User: What is the target, and where does the binder sit?

Advisor: It is a bacterial HicB-like antitoxin, from a toxin-antitoxin system. The modelled site spans strands, loops and a helical face, mixing acidic side chains with nonpolar patches. All structures and binding effects here are computed, not measured.

User: The target sequence is MSQIYKLPLVLEPQPEGGYTVTCPLLPELITEGDNAQDALQNANDALAAIVEGLATLGKSLPPA

The starting antibody Fv is VH: EVQLVESGPGLVKPSETLSLTCTVSRFPLSAYYWTWIRQPPGKGLEWIGGIYASGRTHYSSWAKSRVTISVDTSKNQFSLKLSSVTAADTAVYYCARFPIFGRDFPRAFDLWGQGTLVTVSS VL: DIQMTQSPSSLSASVGDRVTITCQSIKSISSKYLGWYQQKPGKAPKLLIYEASKLQSGVPSRFSGSGSGTDFTLTISSLQPEDFATYYCAGRYRANSPFTFGQGTKVEIK

A model of the two together, with the target as the first chain:
């Protein structure tokens, strides 16, 4: 059975418009988008890359 | 050594479709935004568009009507199709990557392929 | 799309000269999206500067960038023989916006 993770995301408005996305539980997850929807999709892509990197090292996401 | 390689026909007839593939080695597609940039002979660089591993795309305003960028994650490749070509589309075509996350990621095209010349001629 | 104009379009300089190239956008842009690229004949462009002023890894410290808003500058403090090339700025208004390159600045041997 696959595990479900809940990751808190913080969206901060950028002065030029759009958002920066950070994750308190994953400090390397820092990305951005030109609106909230794009920012969240970019965060999903970044998370996929982070998870893929962890799996290559035989690791998983830290416990919530 | 070069880790982005453009491939495809070097000669395309007017009104036909230009088709190129960029093969990516040693990098997961999900970590970057994958782009196409072209340069007509003796002229400057022109951004065409790009794609995420998820399939989301963005295009320059001129490109939206004629360009399709696609990704094949199983082959670690992304591609460019440019329809209805004319002599003005003769250029060197580059693929390039753009990092999308990190504590201090460059928001810039930090790695480029060597480029491939495509000539539009009868 | 942002329109970006570089000045000058070309220049001639001697080894050891200080070279300044400017990039101007019609619309104010965030420094975080402004980059500088070097291109030698027959070669792909190479990233020099990102976020207007940050030096890319492996790039000599004689290259520097500055500016904000609508005006950005690339400076080469002491020109070397390998620096004769064409330089491009590139930027976008915000994340996921289209990119635009300046028209380029060719730096030639005097």

How are residues named?

Advisor: Numbering is sequential along each chain. Binder residues are marked heavy or light; unmarked residues belong to the target. Each mutant is built on, and compared with, the best design so far, the incumbent.

User: What does light Y33K/Y93M do?

Advisor: It is expected to reduce affinity. Light Tyr33 in CDR-L1 rests against Glu32 and hydrogen-bonds to it, while light Tyr93 in CDR-L3 grazes Glu16. Lysine might seem suited to these acids, but the mutant's placement is too uncertain to explain the loss.

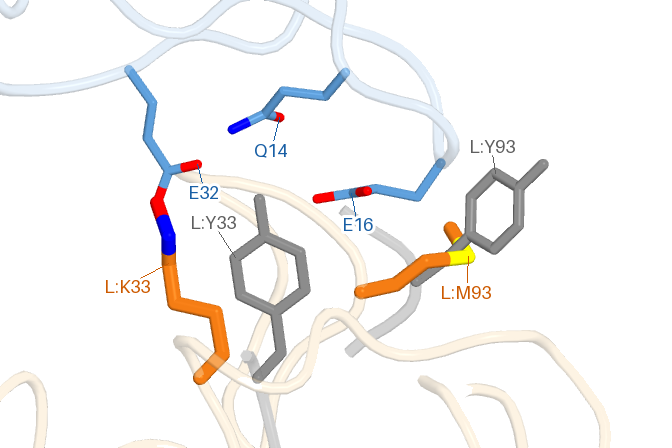
Light Y33K/Y93M near Gln14, Glu16 and Glu32, with old side chains gray, new ones orange and target residues blue. Each close-up shows one of several predicted models, with close polar atoms joined by dashes; the text counts only contacts that most of the models share.

User: And light R92Y/Y93F?

Advisor: This is predicted to be strongly deleterious, with no reliable binding geometry. Light Arg92 has no stable contact and light Tyr93 only a marginal one, so the contacts offer no explanation.

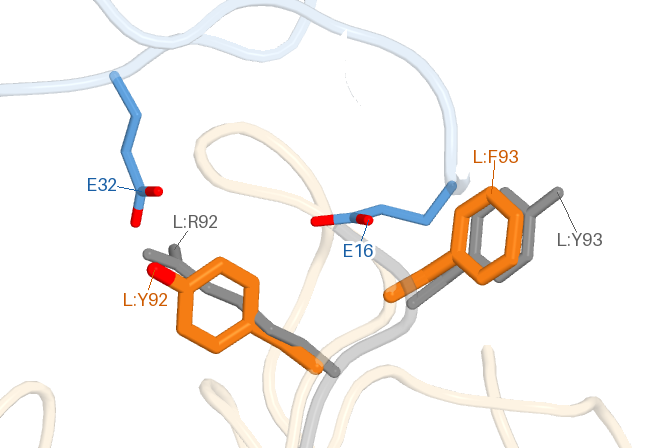
Light R92Y/Y93F overlaid on the earlier pose, near Glu16 and Glu32.

User: What about heavy S30K/R56A/R103V?

Advisor: It is far inferior by the score and cannot be placed reliably. Heavy Ser30 in CDR-H1 touches Ala49 and hydrogen-bonds to Glu52, and heavy Arg103 in CDR-H3 lies against Pro27 and Ile30. Heavy Arg56 in CDR-H2 hydrogen-bonds to Gln41 and Asn42 and pairs with Asp45. Alanine cannot supply those bonds, though any of the mutations may contribute.

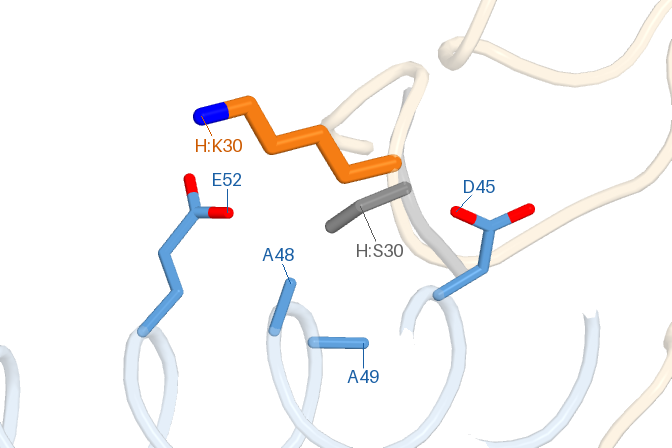
Heavy S30K overlaid on the earlier pose, near Asp45, Ala48, Ala49 and Glu52.

User: How does heavy P28Y/F101L fare?

Advisor: It is predicted to be deleterious. Heavy Pro28 only brushes Glu52, whereas heavy Phe101 covers the nonpolar patch of Ala46, Ala49 and Ile50. Leucine may fit that patch less well, but the new pose is too doubtful to tell.

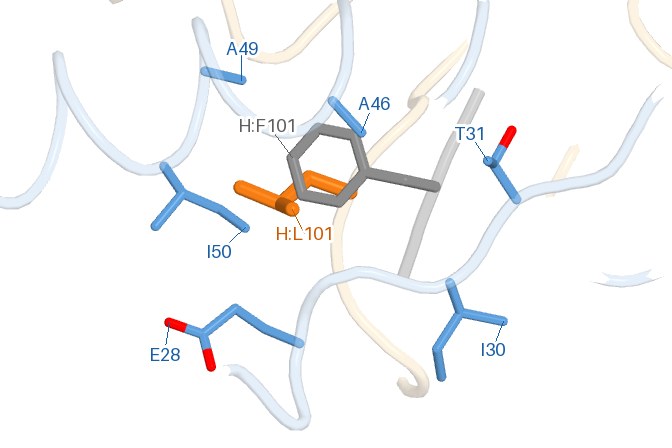
Heavy F101L near Glu28, Ile30, Thr31, Ala46, Ala49 and Ile50.

User: Heavy R56N with light S30D?

Advisor: Affinity is expected to fall sharply, and no dependable pose emerges. Asparagine lacks the reach and charge that heavy Arg56 brings to Asp45. Light Ser30 lies against Glu16, where an aspartate could be repelled.

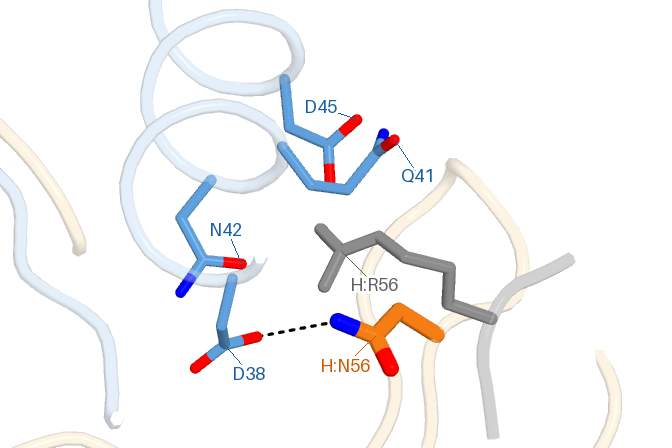
Heavy R56N near Asp38, Gln41, Asn42 and Asp45.

User: Heavy R103L with light Y93W?

Advisor: The pair is predicted to be neutral. Heavy Leu103 keeps the Pro27 contact and trades Ile30 for Glu28, while light Trp93 skims Glu16 as the tyrosine does. Charge may therefore be dispensable at heavy 103. The starting design remains the incumbent.

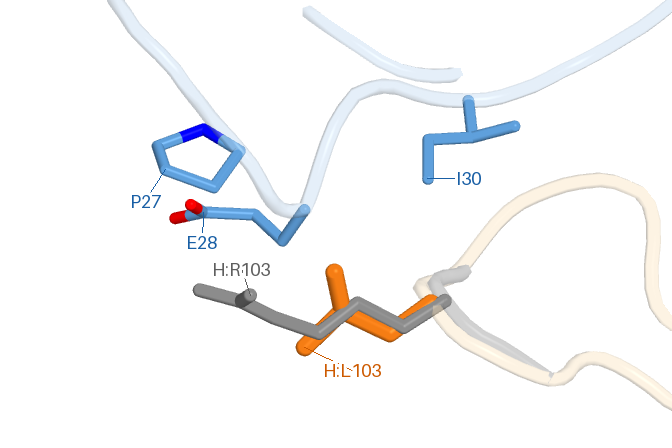
Heavy R103L near Pro27, Glu28 and Ile30.

User: What happens with heavy S30R/F101M and light Y33R?

Advisor: They are expected to enhance affinity, and all carry forward. Heavy Arg30 exchanges the serine's Ala49 and Glu52 contacts for a salt bridge to Asp45. Flexible heavy Met101 retains Ala46 and Ile50. Light Arg33 bridges Glu16 and Glu32 and hydrogen-bonds to Gln14, where tyrosine engages only Glu32. Meanwhile, heavy Arg107 leaves Glu32 for the Ile30 backbone. Better charge pairing plausibly helps, but the credit is shared.

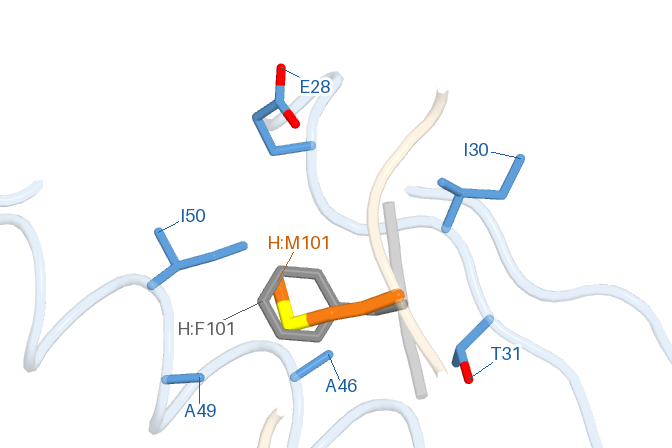
Heavy F101M near Glu28, Ile30, Thr31, Ala46, Ala49 and Ile50.

User: Heavy F27P with light R94L?

Advisor: This mutant is inferior by the score. Heavy Pro27 loses the phenylalanine's contact with Glu52. Light Arg94 lies along Glu16 and Gly17 and holds Asp34 by a salt bridge and a hydrogen bond to its backbone. Leucine, unable to make either bond, keeps only Glu16.

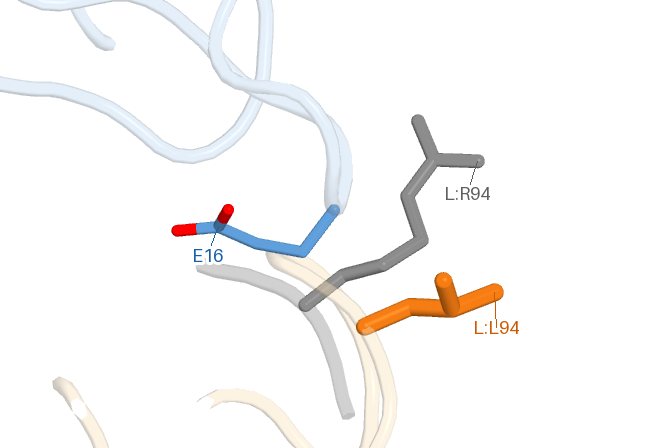
Light R94L near Glu16, with the old binder overlaid on the new pose.

User: Heavy Y52T with light N96S?

Advisor: The combination is predicted to be beneficial and becomes the incumbent. Heavy Thr52 gives up the tyrosine's contact with Asn42 and just reaches Asp45. Light Ser96 preserves the asparagine's contacts with Asp34 and Asp38, adding a hydrogen bond from its backbone to Asp34. Heavy Arg30 also shifts from Asp45 to Glu52. The smaller side chains may let the loops settle better.

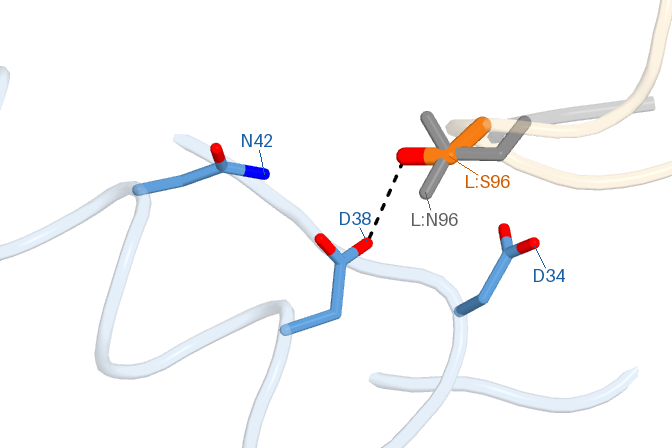
Light N96S near Asp34, Asp38 and Asn42.

User: What does heavy I100T/P106I do?

Advisor: It is expected to reduce affinity. Heavy 100 keeps its backbone hydrogen bond to Thr31, and heavy 106 has no lasting contact before or after. Elsewhere, salt bridges from heavy Arg56 to Asp38 and light Lys32 to Glu16 disappear. Replacing the rigid proline might alter CDR-H3 and its surroundings.

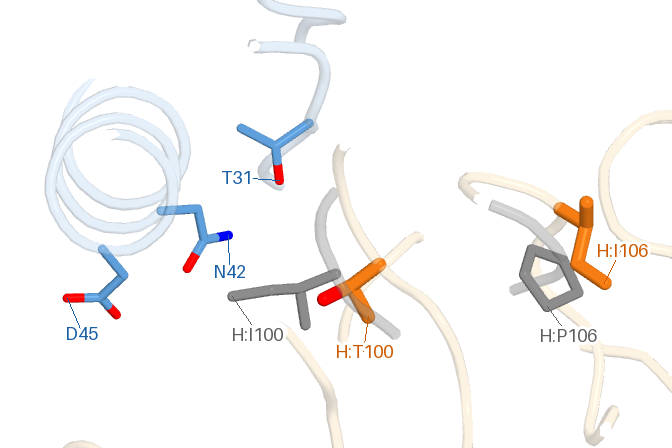
Heavy I100T/P106I near Thr31, Asn42 and Asp45.

User: Heavy D104G with light R33Y?

Advisor: The result is far inferior by the score. The restored light Tyr33 engages Glu32 alone, forfeiting the arginine's salt bridges and its bond to Gln14. Heavy 104 stays out of steady contact, though glycine could loosen the loop: neighboring heavy Phe105 loses Ile30 and Thr31.

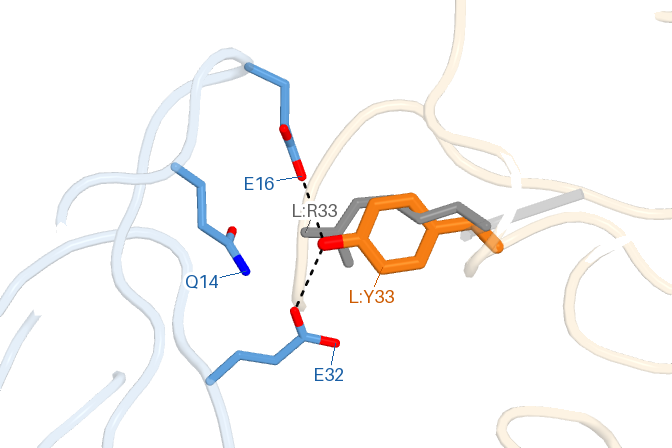
Light R33Y near Gln14, Glu16 and Glu32.

User: And heavy M101I/R103H?

Advisor: This is predicted to be deleterious. Heavy Ile101 retains Ala46 but misses Ile50, and heavy His103 retains Ile30 but misses Pro27. The replacements may lack the reach to cover these nonpolar surfaces.

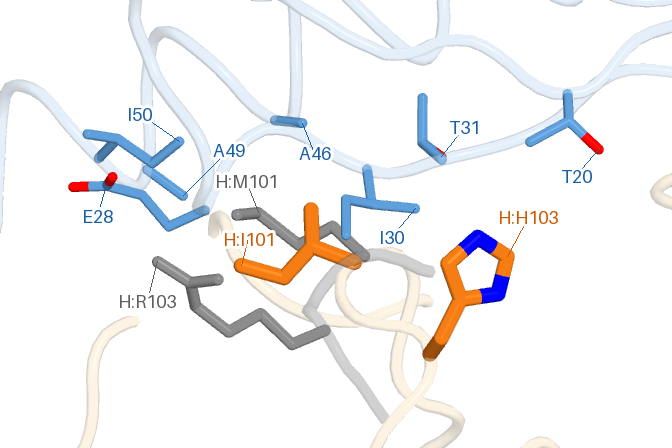
Heavy M101I/R103H near Thr20, Glu28, Ile30, Thr31, Ala46, Ala49 and Ile50.

User: What about light R33Y/R94G?

Advisor: A large drop in affinity is expected. Light Tyr33 keeps just a hydrogen bond to Glu32, and light Gly94 abandons Glu16 and Gly17, scarcely meeting Asp34. Removing both arginines from this acidic region probably costs charge pairing as well as surface contact.

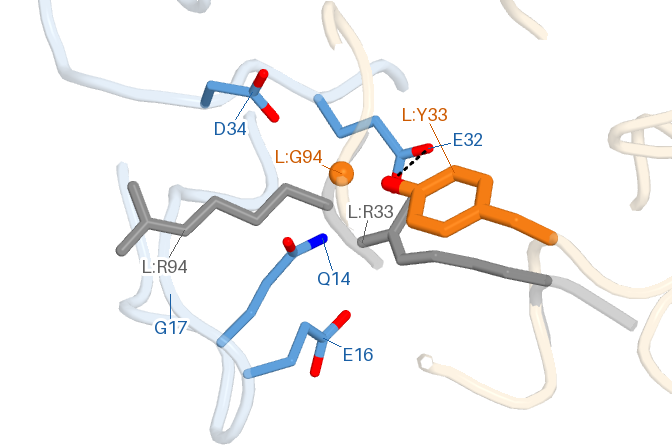
Light R33Y/R94G near Gln14, Glu16, Gly17, Glu32 and Asp34.

User: Heavy R30K/G102N with light R94W?

Advisor: These are predicted to be strongly deleterious, leaving the pose unresolved. In the incumbent, heavy Arg30 lies over Ala48 and Ala49 and pairs with Glu52, heavy Gly102 bonds backbone to backbone with Ile30, and light Arg94 follows Glu16, Gly17 and Asp34. Lysine keeps the charge, but asparagine could strain that backbone pairing, and tryptophan is bulky and uncharged.

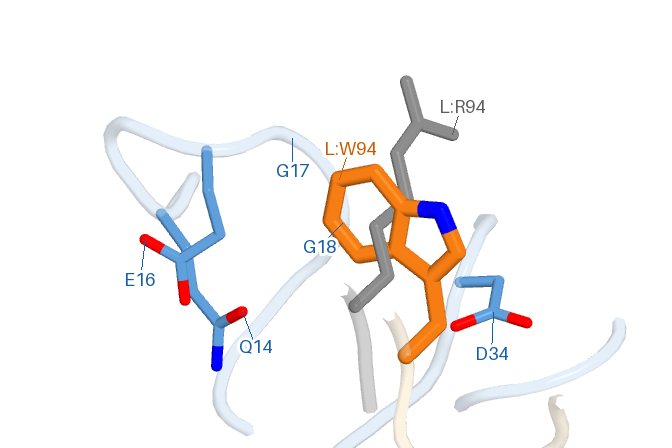
Light R94W near Gln14, Glu16, Gly17, Gly18 and Asp34.

User: How does heavy A31G/I100T fare?

Advisor: It is superior by the score and becomes the incumbent. Heavy 31 still grazes Ala49, and heavy 100 still bonds to Thr31. The gains lie nearby: heavy Met101 reaches Ala49, heavy Gly102 bonds to the Glu28 backbone, and heavy Arg103 to that of Pro27, although heavy Phe105 loses contact. CDR-H3 seems to reseat. Since I100T also appears in an inferior mutant, its partner mutation evidently matters.

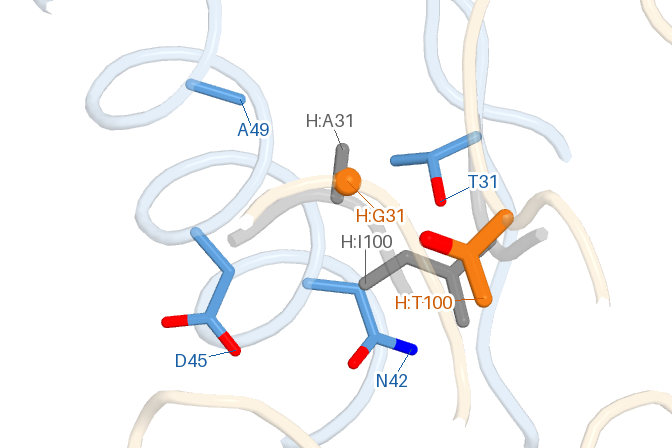
Heavy A31G/I100T near Thr31, Asn42, Asp45 and Ala49.

User: And heavy P28S/A108L?

Advisor: It is expected to reduce affinity greatly. Heavy Ser28 turns the proline's faint contact with Glu52 into a hydrogen bond, and heavy 108 remains away from the target. However, the newly gained backbone bonds to Pro27 and Glu28 vanish, perhaps because leucine's bulk disturbs the base of CDR-H3.

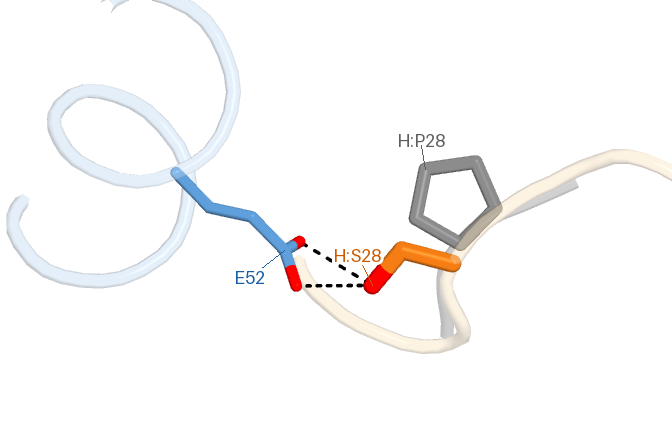
Heavy P28S near Glu52.

User: Which design is best overall?

Advisor: The one carrying heavy S30R/A31G/Y52T/I100T/F101M and light Y33R/N96S. It is far superior to the start by the score, with a confidently modelled interface.

Its sequence is VH: EVQLVESGPGLVKPSETLSLTCTVSRFPLRGYYWTWIRQPPGKGLEWIGGITASGRTHYSSWAKSRVTISVDTSKNQFSLKLSSVTAADTAVYYCARFPTMGRDFPRAFDLWGQGTLVTVSS VL: DIQMTQSPSSLSASVGDRVTITCQSIKSISSKRLGWYQQKPGKAPKLLIYEASKLQSGVPSRFSGSGSGTDFTLTISSLQPEDFATYYCAGRYRASSPFTFGQGTKVEIK

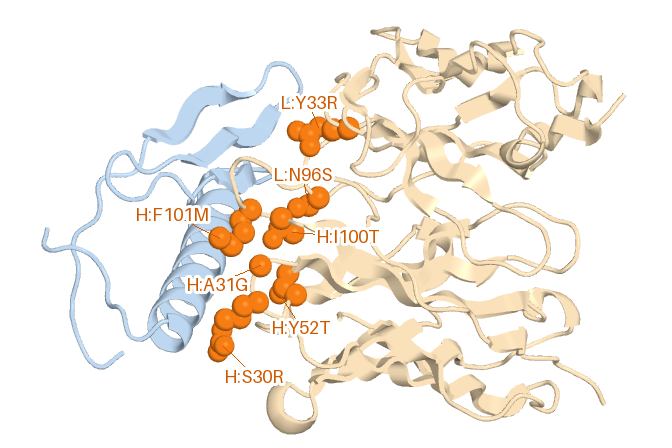
The final complex, with the target pale blue, the binder pale orange and side chains differing from the start as orange spheres.

User: What does this target want from a binder?

Advisor: The predictions favor arginines along its acidic surfaces: light 33 at Glu16 and Glu32, light 94 near Glu16 and Asp34, heavy 56 at Asp38 and Asp45, and heavy 30 at Glu52. Charge alone may not suffice, since mutants with lysine at light 33 or heavy 30 fare worse.

They also favor flexible, nonpolar methionine at heavy 101 over Ala46, Ala49 and Ile50, and a small polar residue at light 96 beside Asp34 and Asp38. The backbone of heavy Thr100 and Gly102 should stay bonded to Thr31, Ile30 and Glu28, while heavy 103 tolerates arginine or leucine near Pro27.

Avoid removing the arginines at the acidic surfaces or adding an acid near Glu16, and be wary of changing loop residues with little target contact, such as light Arg92 or heavy Pro106 and Ala108. Because no mutation appears alone, these preferences remain inferences from combinations.